# Recognition of a blowfly fatty-acid binding domain by a helical minibinder

A surface that mixes hydrocarbon with exposed peptide backbone poses a double problem: a ligand must cover the nonpolar side chains while supplying partners for the polar groups from which it displaces water. Such a site lay on a lipocalin/cytosolic fatty-acid binding domain-containing protein from Calliphoridae, approached here with a 69-residue minibinder. All structures were computer models, and every binding effect was predicted by evaluating them rather than measured.

Target sequence: MIDNFLGQKYILKKSENFDAYMKELGVGLTLRKMGNTLVSQCQLKRNDDNIYTFTLETPYHCCSINFELNKEFTELTLDNREVRTICRLEDNIFIQKQQAEGLKSTKIVREYKDNELRTTLTVGDVKAVRIYGILEESEESEEDEDTDSE

Starting binder: SYEEKRRRLLRKLRIFKDFFREEFGGNESEEEKEEMAFDLYAELTKLFGIDDDEELLRELRRYIREIFQ

Initially, the binder's first helix laid Phe16 against target Thr30, Leu31 and Met34, and Phe19 against target Met34, Thr37, Leu38 and Tyr60. Its second helix met the target from Val27 to Leu31, where a loop entered a helix. Each candidate was made from, and compared with, the best design so far; all substitutions were in the binder.

1. The candidate with Asp39→Arg and Leu47→Lys was predicted to bind far worse, and no reliable complex emerged. Asp39 had hydrogen-bonded to target Thr30 and the backbone of Leu29 and Thr30, whereas Leu47 had only grazed target Asp79 and Asn80. Arginine cannot accept hydrogen bonds as a carboxylate does, a plausible cause, although the substitutions were not separated.

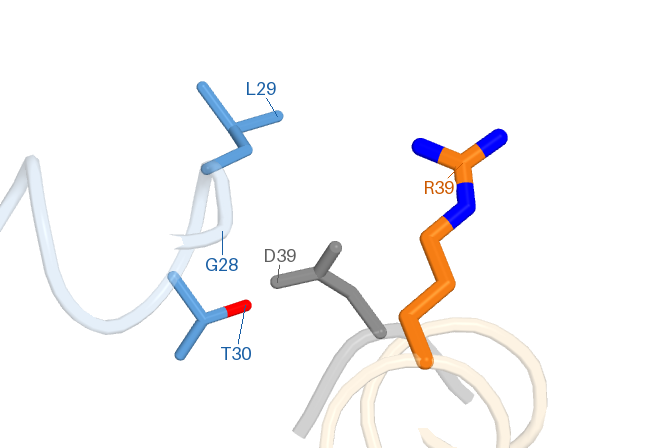
Asp39→Arg laid onto the earlier pose beside target Gly28, Leu29 and Thr30, with the old side chain gray, the new orange and target residues blue. Each close-up shows one of several predicted models, with close polar atoms joined by dashes; the text counts only contacts that most of the models share.

2. Our model estimated that Met36→Tyr with Asp39→Val greatly diminished binding, and it found no dependable arrangement. Met36 had rested against target Thr30 and hydrogen-bonded to it through its own backbone. Valine could not reproduce the polar contacts of Asp39, though the bulky tyrosine may also have interfered.

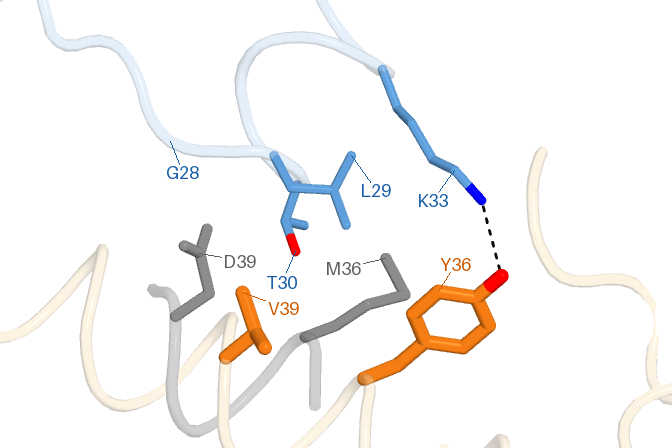
Met36→Tyr and Asp39→Val near target Gly28, Leu29, Thr30 and Lys33.

3. The binder bearing Gly26→Glu and Glu66→Asp was predicted to outperform the starting design, and both substitutions were carried forward. Neither position, in a loop and the third helix respectively, touched the target consistently before or after. Elsewhere, Phe24 left target Lys33, Glu43 left target Val27, and Asp39 lost its bond to the target's Leu29 backbone. The contacts did not explain the gain.

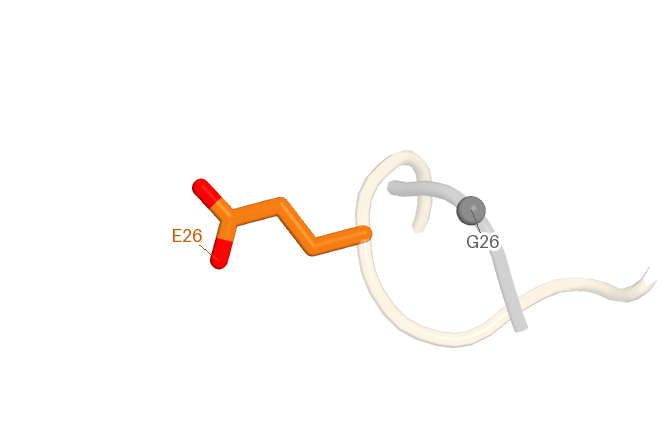
Gly26→Glu, with no target residue close enough to be drawn.

4. With Ile15→Leu and Leu40→Ile, predicted binding was much weaker, and the binder could not be placed with confidence. Ile15 had lain against target His61, and Leu40 against target Thr30 and Leu31. Both exchanges preserved size and hydrophobicity but moved a branch point, suggesting that shape mattered at one or both positions.

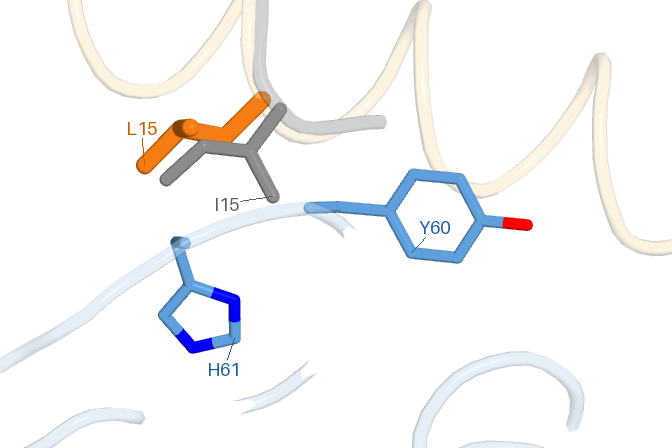
Ile15→Leu laid onto the earlier pose, near target Tyr60 and His61.

5. The model estimated that Glu43→Tyr sharply reduced binding. Glutamate had hydrogen-bonded to the backbone of target Gly28 and touched Leu31. Tyrosine kept the Leu31 contact but gave up Gly28, bonding instead to target Asn80 and the Leu78 backbone. The binder moved, separating Arg8, Lys12 and Ile15 from target Leu76, Leu78 and His61, respectively. The ring apparently gained its contacts at the expense of the first helix.

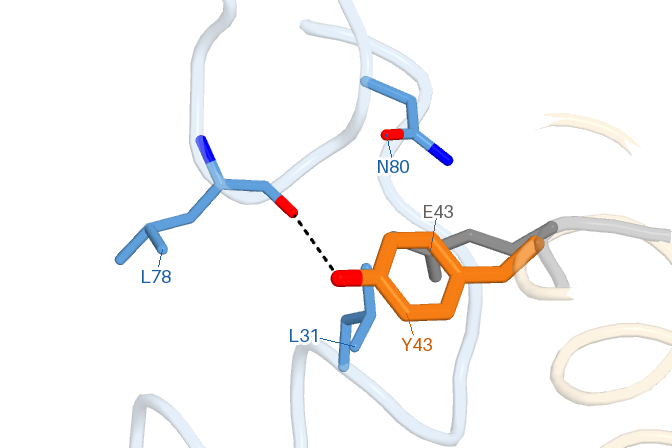
Glu43→Tyr with target Leu31, Leu78 and Asn80, the old binder laid onto the new pose.

6. The binder bearing Glu43→Asp was predicted to surpass the best design so far, and replaced it. Aspartate, one methylene shorter, left target Leu31 but kept the bond to the Gly28 backbone. Asp39 regained its bond to the target's Leu29 backbone, and Leu47 exchanged packing against target Asn80 for a backbone hydrogen bond. The shorter side chain probably let both carboxylates engage the target backbone together.

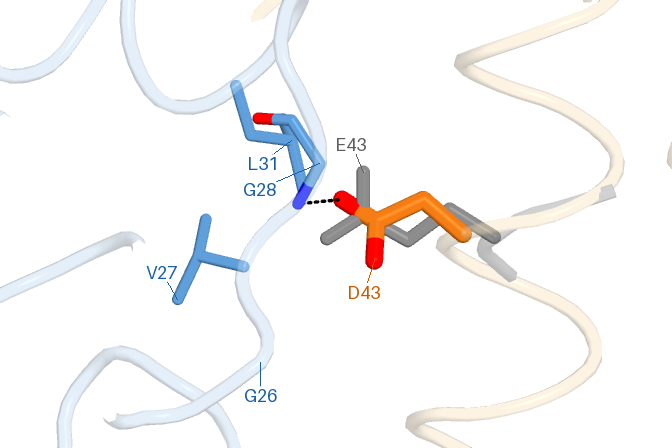
Glu43→Asp beside target Gly26, Val27, Gly28 and Leu31.

7. For Arg8→Lys with Arg14→Glu, the prediction was far poorer binding. Arg8, in the first helix, had leaned on target Leu76; lysine did not, and the bond from Lys12 to the target's Leu78 backbone also disappeared. Position 14 made no lasting contact in either form. Arginine's broad guanidinium group may have fitted better, but the charge reversal could also have contributed.

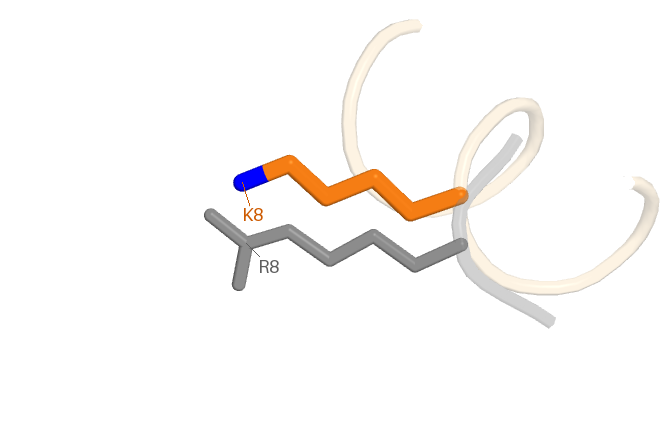
Arg8→Lys, the old binder laid onto the new pose, with no target residue close enough to be drawn.

8. Our model estimated that Arg14→Glu with Asp43→Tyr lowered binding severely. Position 14 again stayed clear of the target, while tyrosine abandoned target Gly28 for Leu31 and Asn80. The binder was displaced and lost the same first-helix contacts as candidate 5, which pointed toward the tyrosine without clearing Glu14.

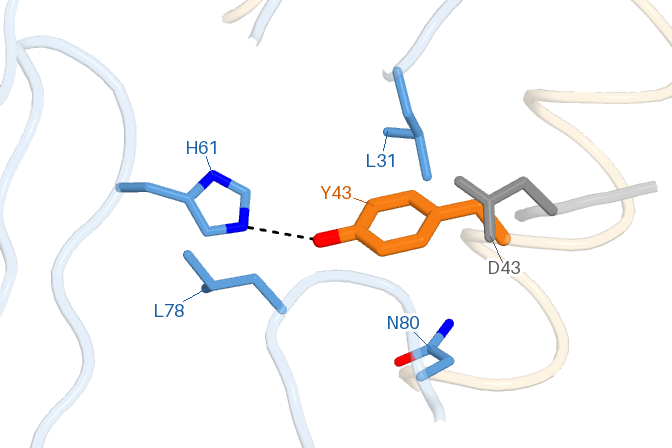
Asp43→Tyr with target Leu31, His61, Leu78 and Asn80, the old binder laid onto the new pose.

9. The binder bearing Leu40→Asp and Leu47→Ala fell far behind in predicted binding, with no trustworthy bound structure. Leu40 had covered target Thr30 and Leu31, where burying a charge would probably be costly. Leu47 had bonded to target Asn80 through its backbone, which alanine retained, though losing its side chain may still have mattered.

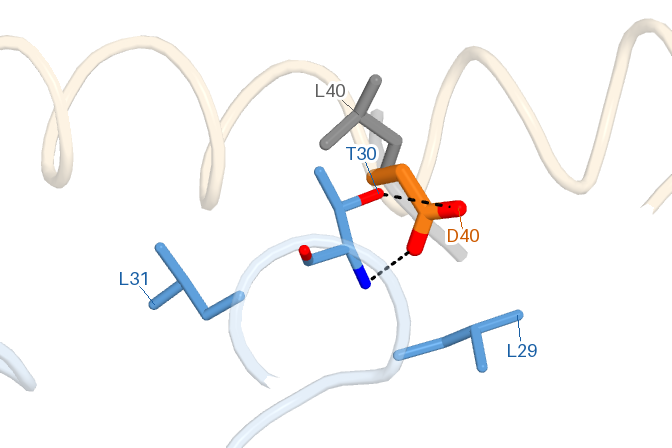
Leu40→Asp near target Leu29, Thr30 and Leu31.

10. The candidate with Arg8→Leu and Tyr63→Trp was expected to bind much less well. Leucine only brushed target Leu76, which arginine had contacted, and position 63 remained away from the interface. The binder repositioned: Lys5 formed a salt bridge with target Glu82, but Asp18 and Glu23 lost their contacts with target Tyr60. Leucine may have lacked the necessary reach, although tryptophan's effect was not isolated.

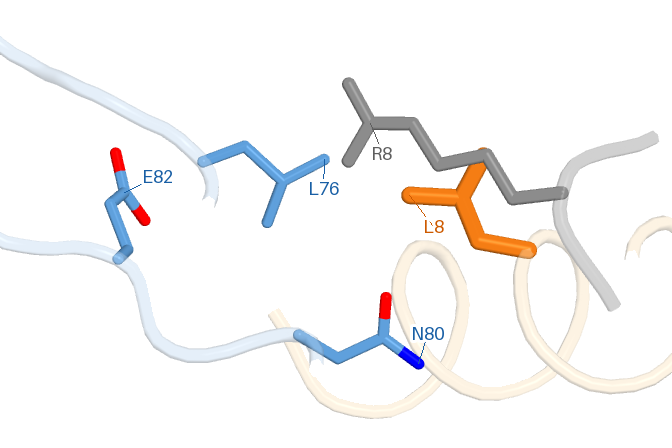
Arg8→Leu near target Leu76, Asn80 and Glu82.

11. The model estimated that Asp18→Asn with Leu40→Ile weakened binding greatly. Both kept their partners, target Tyr60 for position 18 and target Thr30 and Leu31 for position 40. Nearby, however, Met36 lost its bond to target Thr30, and Asp39 its hold on target Leu29. Isoleucine's branching close to the backbone may have disturbed these neighbors, though Asp18's charge was removed simultaneously.

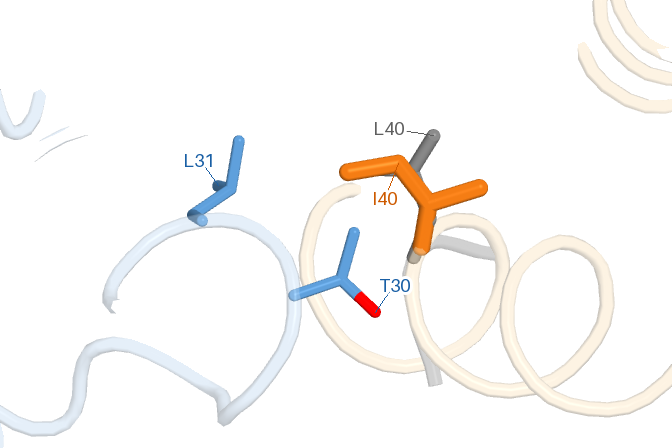
Leu40→Ile against target Thr30 and Leu31.

12. The binder bearing Arg14→Glu and Glu23→Ile was predicted to underperform badly, and its placement was uncertain. Glu23, late in the first helix, had hydrogen-bonded to target Tyr60, which an isoleucine side chain could not do. Arg14 had no persistent partner, but its replacement could not be excluded as a cause.

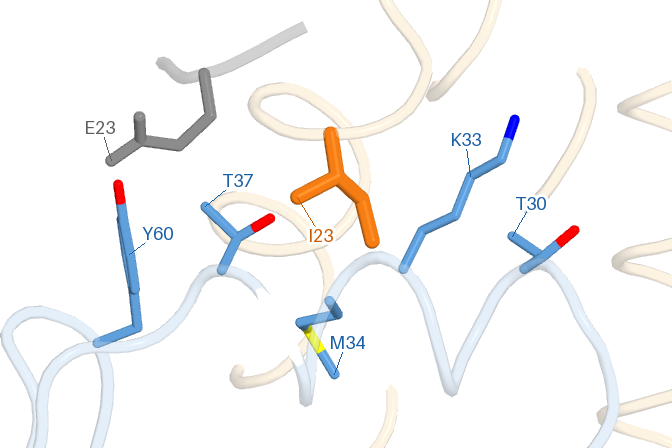
Glu23→Ile laid onto the earlier pose, near target Lys33, Met34, Thr37 and Tyr60.

13. With Asp39→Glu and Asp43→Glu, computed binding was far weaker. Glu43 still bonded to the backbone of target Gly28 and added contacts with Val27 and Leu31. Glu39 kept a hydrogen bond to target Thr30 but lost those to the Leu29 and Thr30 backbone. As charge was unchanged, the result suggested that carboxylate placement mattered, in agreement with candidate 6.

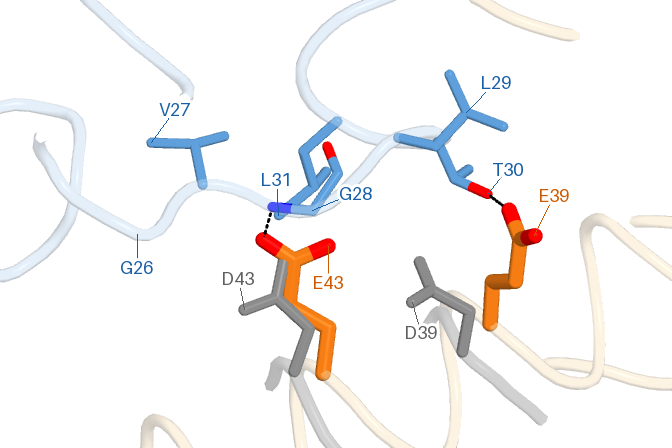
Asp39→Glu and Asp43→Glu along target Gly26 to Leu31.

14. Our model estimated that Glu22→Met with Leu47→Lys boosted binding, and both were carried forward. Methionine lay against target Tyr60 as glutamate had, offering the ring a less polar neighbor. Lysine preserved the backbone bond to target Asn80 and added a bond to the backbone of target Leu25, while Phe16 gained contact with target Leu31. Either substitution could have supplied the benefit, but the result cast further suspicion on Arg39 in candidate 1, which had also carried Lys47.

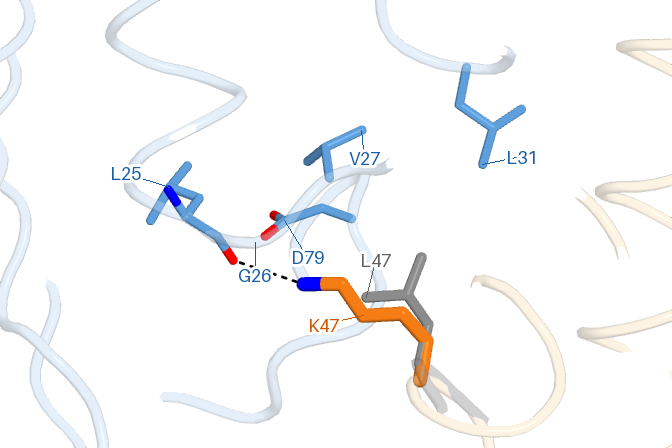
Leu47→Lys near target Leu25, Gly26, Val27, Leu31 and Asp79.

15. The binder bearing Asp43→Tyr alone was predicted to trail the best design so far by a wide margin. The bond to target Gly28 again gave way to contacts with Leu31 and Asn80, and the binder slid, releasing target Leu76, Leu78 and His61. This single substitution reinforced the inference that a large ring could not fit here without displacing the first helix.

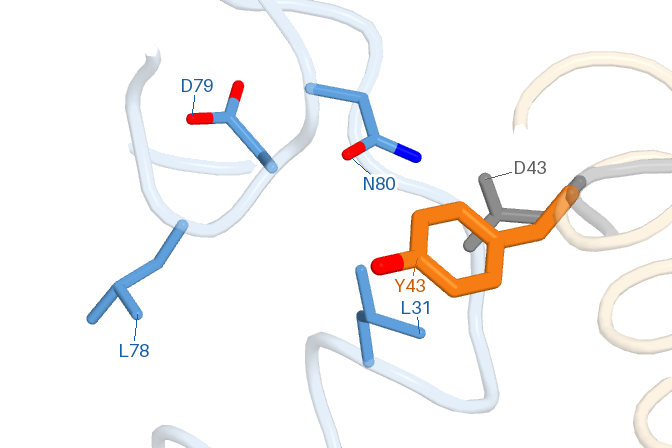
Asp43→Tyr with target Leu31, Leu78, Asp79 and Asn80, the old binder laid onto the new pose.

16. The candidate with Glu23→Ile and Phe38→Tyr was predicted to bind far more weakly. Isoleucine touched target Lys33 instead of bonding to Tyr60; position 38 had no regular partner either way. The binder settled differently, with Lys12 leaving target Leu78 for Tyr60. Together with candidate 12, this suggested that Glu23 helped set the orientation, although it was never changed alone.

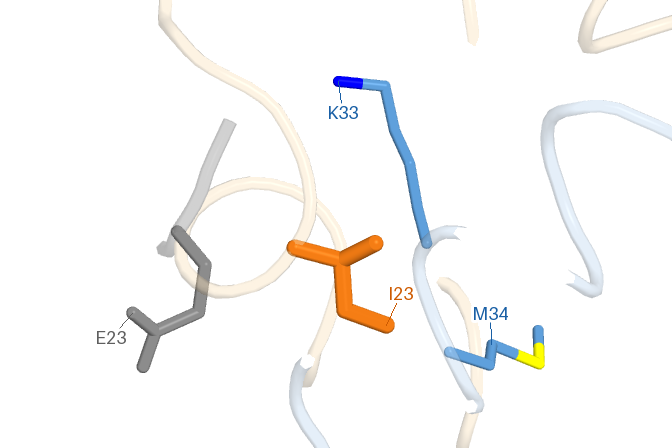
Glu23→Ile with target Lys33 and Met34, the old binder laid onto the new pose.

17. The model estimated that Phe16→Leu with Leu40→Tyr cut binding steeply. Leu16 kept target Thr30 and Met34 but no longer reached Leu31, while Tyr40 retained its predecessor's partners, target Thr30 and Leu31. Asp43 lost target Gly28, and Lys12 lost target Leu78. Moving aromatic bulk from one helix to the other apparently spoiled the fit.

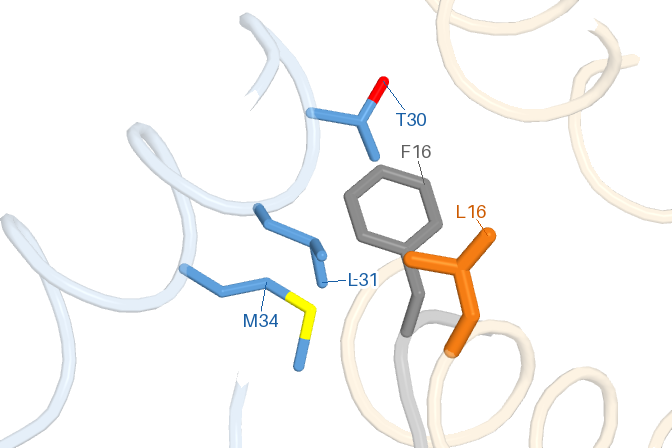
Phe16→Leu near target Thr30, Leu31 and Met34.

18. The binder bearing Phe24→Val and Leu40→Val performed far worse in prediction and yielded no convincing complex. Phe24 had only skimmed target Lys33 and Thr37, whereas Leu40 had sat against target Thr30 and Leu31. Valine may have underfilled that space, or removal of the phenyl ring may have unsettled the binder itself.

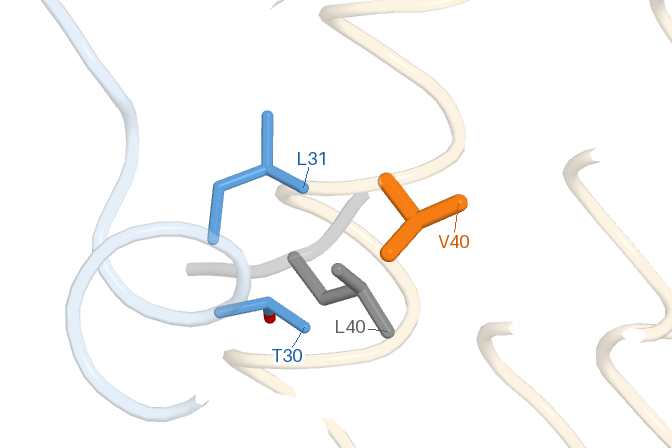
Leu40→Val near target Thr30 and Leu31.

19. With Leu40→Thr alone, predicted binding was much poorer. Threonine hydrogen-bonded to target Thr30 but surrendered leucine's packing against Thr30 and Leu31. The bonds from Asp43 to target Gly28 and from Lys12 to target Leu78 also vanished. A new polar contact seemingly could not compensate for a well-fitted hydrocarbon side chain.

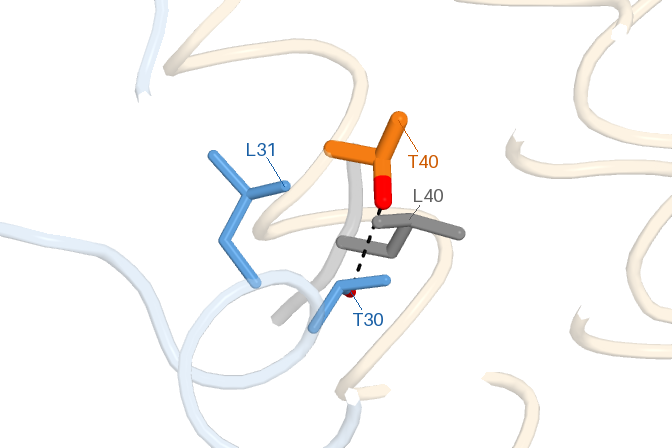
Leu40→Thr beside target Thr30 and Leu31.

The best design overall was candidate 14, which combined Glu22→Met, Gly26→Glu, Glu43→Asp, Leu47→Lys and Glu66→Asp. It was predicted to bind far better than the starting design, through a confidently modelled interface.

Final binder: SYEEKRRRLLRKLRIFKDFFRMEFGENESEEEKEEMAFDLYADLTKKFGIDDDEELLRELRRYIRDIFQ

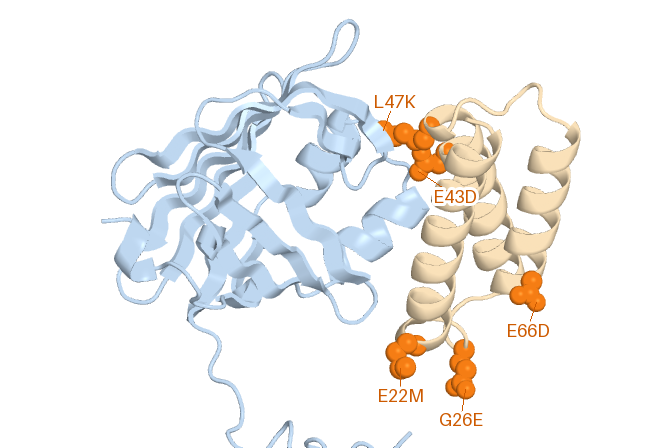
The whole final complex, with the target pale blue, the binder pale orange and side chains that differ from the start as orange spheres.

The predictions favored a hydrophobic center bordered by precisely placed polar groups. Binder Phe16 and Leu40 covered target Thr30 and Leu31, while Ile15 and the untested Phe19 extended the surface across target Met34 toward Tyr60 and His61. Short carboxylates at binder positions 39 and 43 suited the target backbone from Gly28 to Thr30, probably by accepting hydrogen bonds from amide groups at the start of its helix. Around the rim, the favored design set Met22 and the hydrogen-bonding Glu23 against target Tyr60, and used long basic side chains, Arg8, Arg11, Lys12 and Lys47, to reach target Leu76, Cys62, Leu78 and Leu25, respectively.

The clearest things to avoid, each tested alone, were tyrosine or the longer glutamate at binder position 43 and threonine at position 40. With less certainty, because the substitutions came in pairs, the predictions also disfavored other replacements of Leu40 and changes to Arg8, Arg14, Glu23 or Asp39. Overall, they favored side chains whose length and shape let both helices stay seated over those that gained a local contact by moving the binder.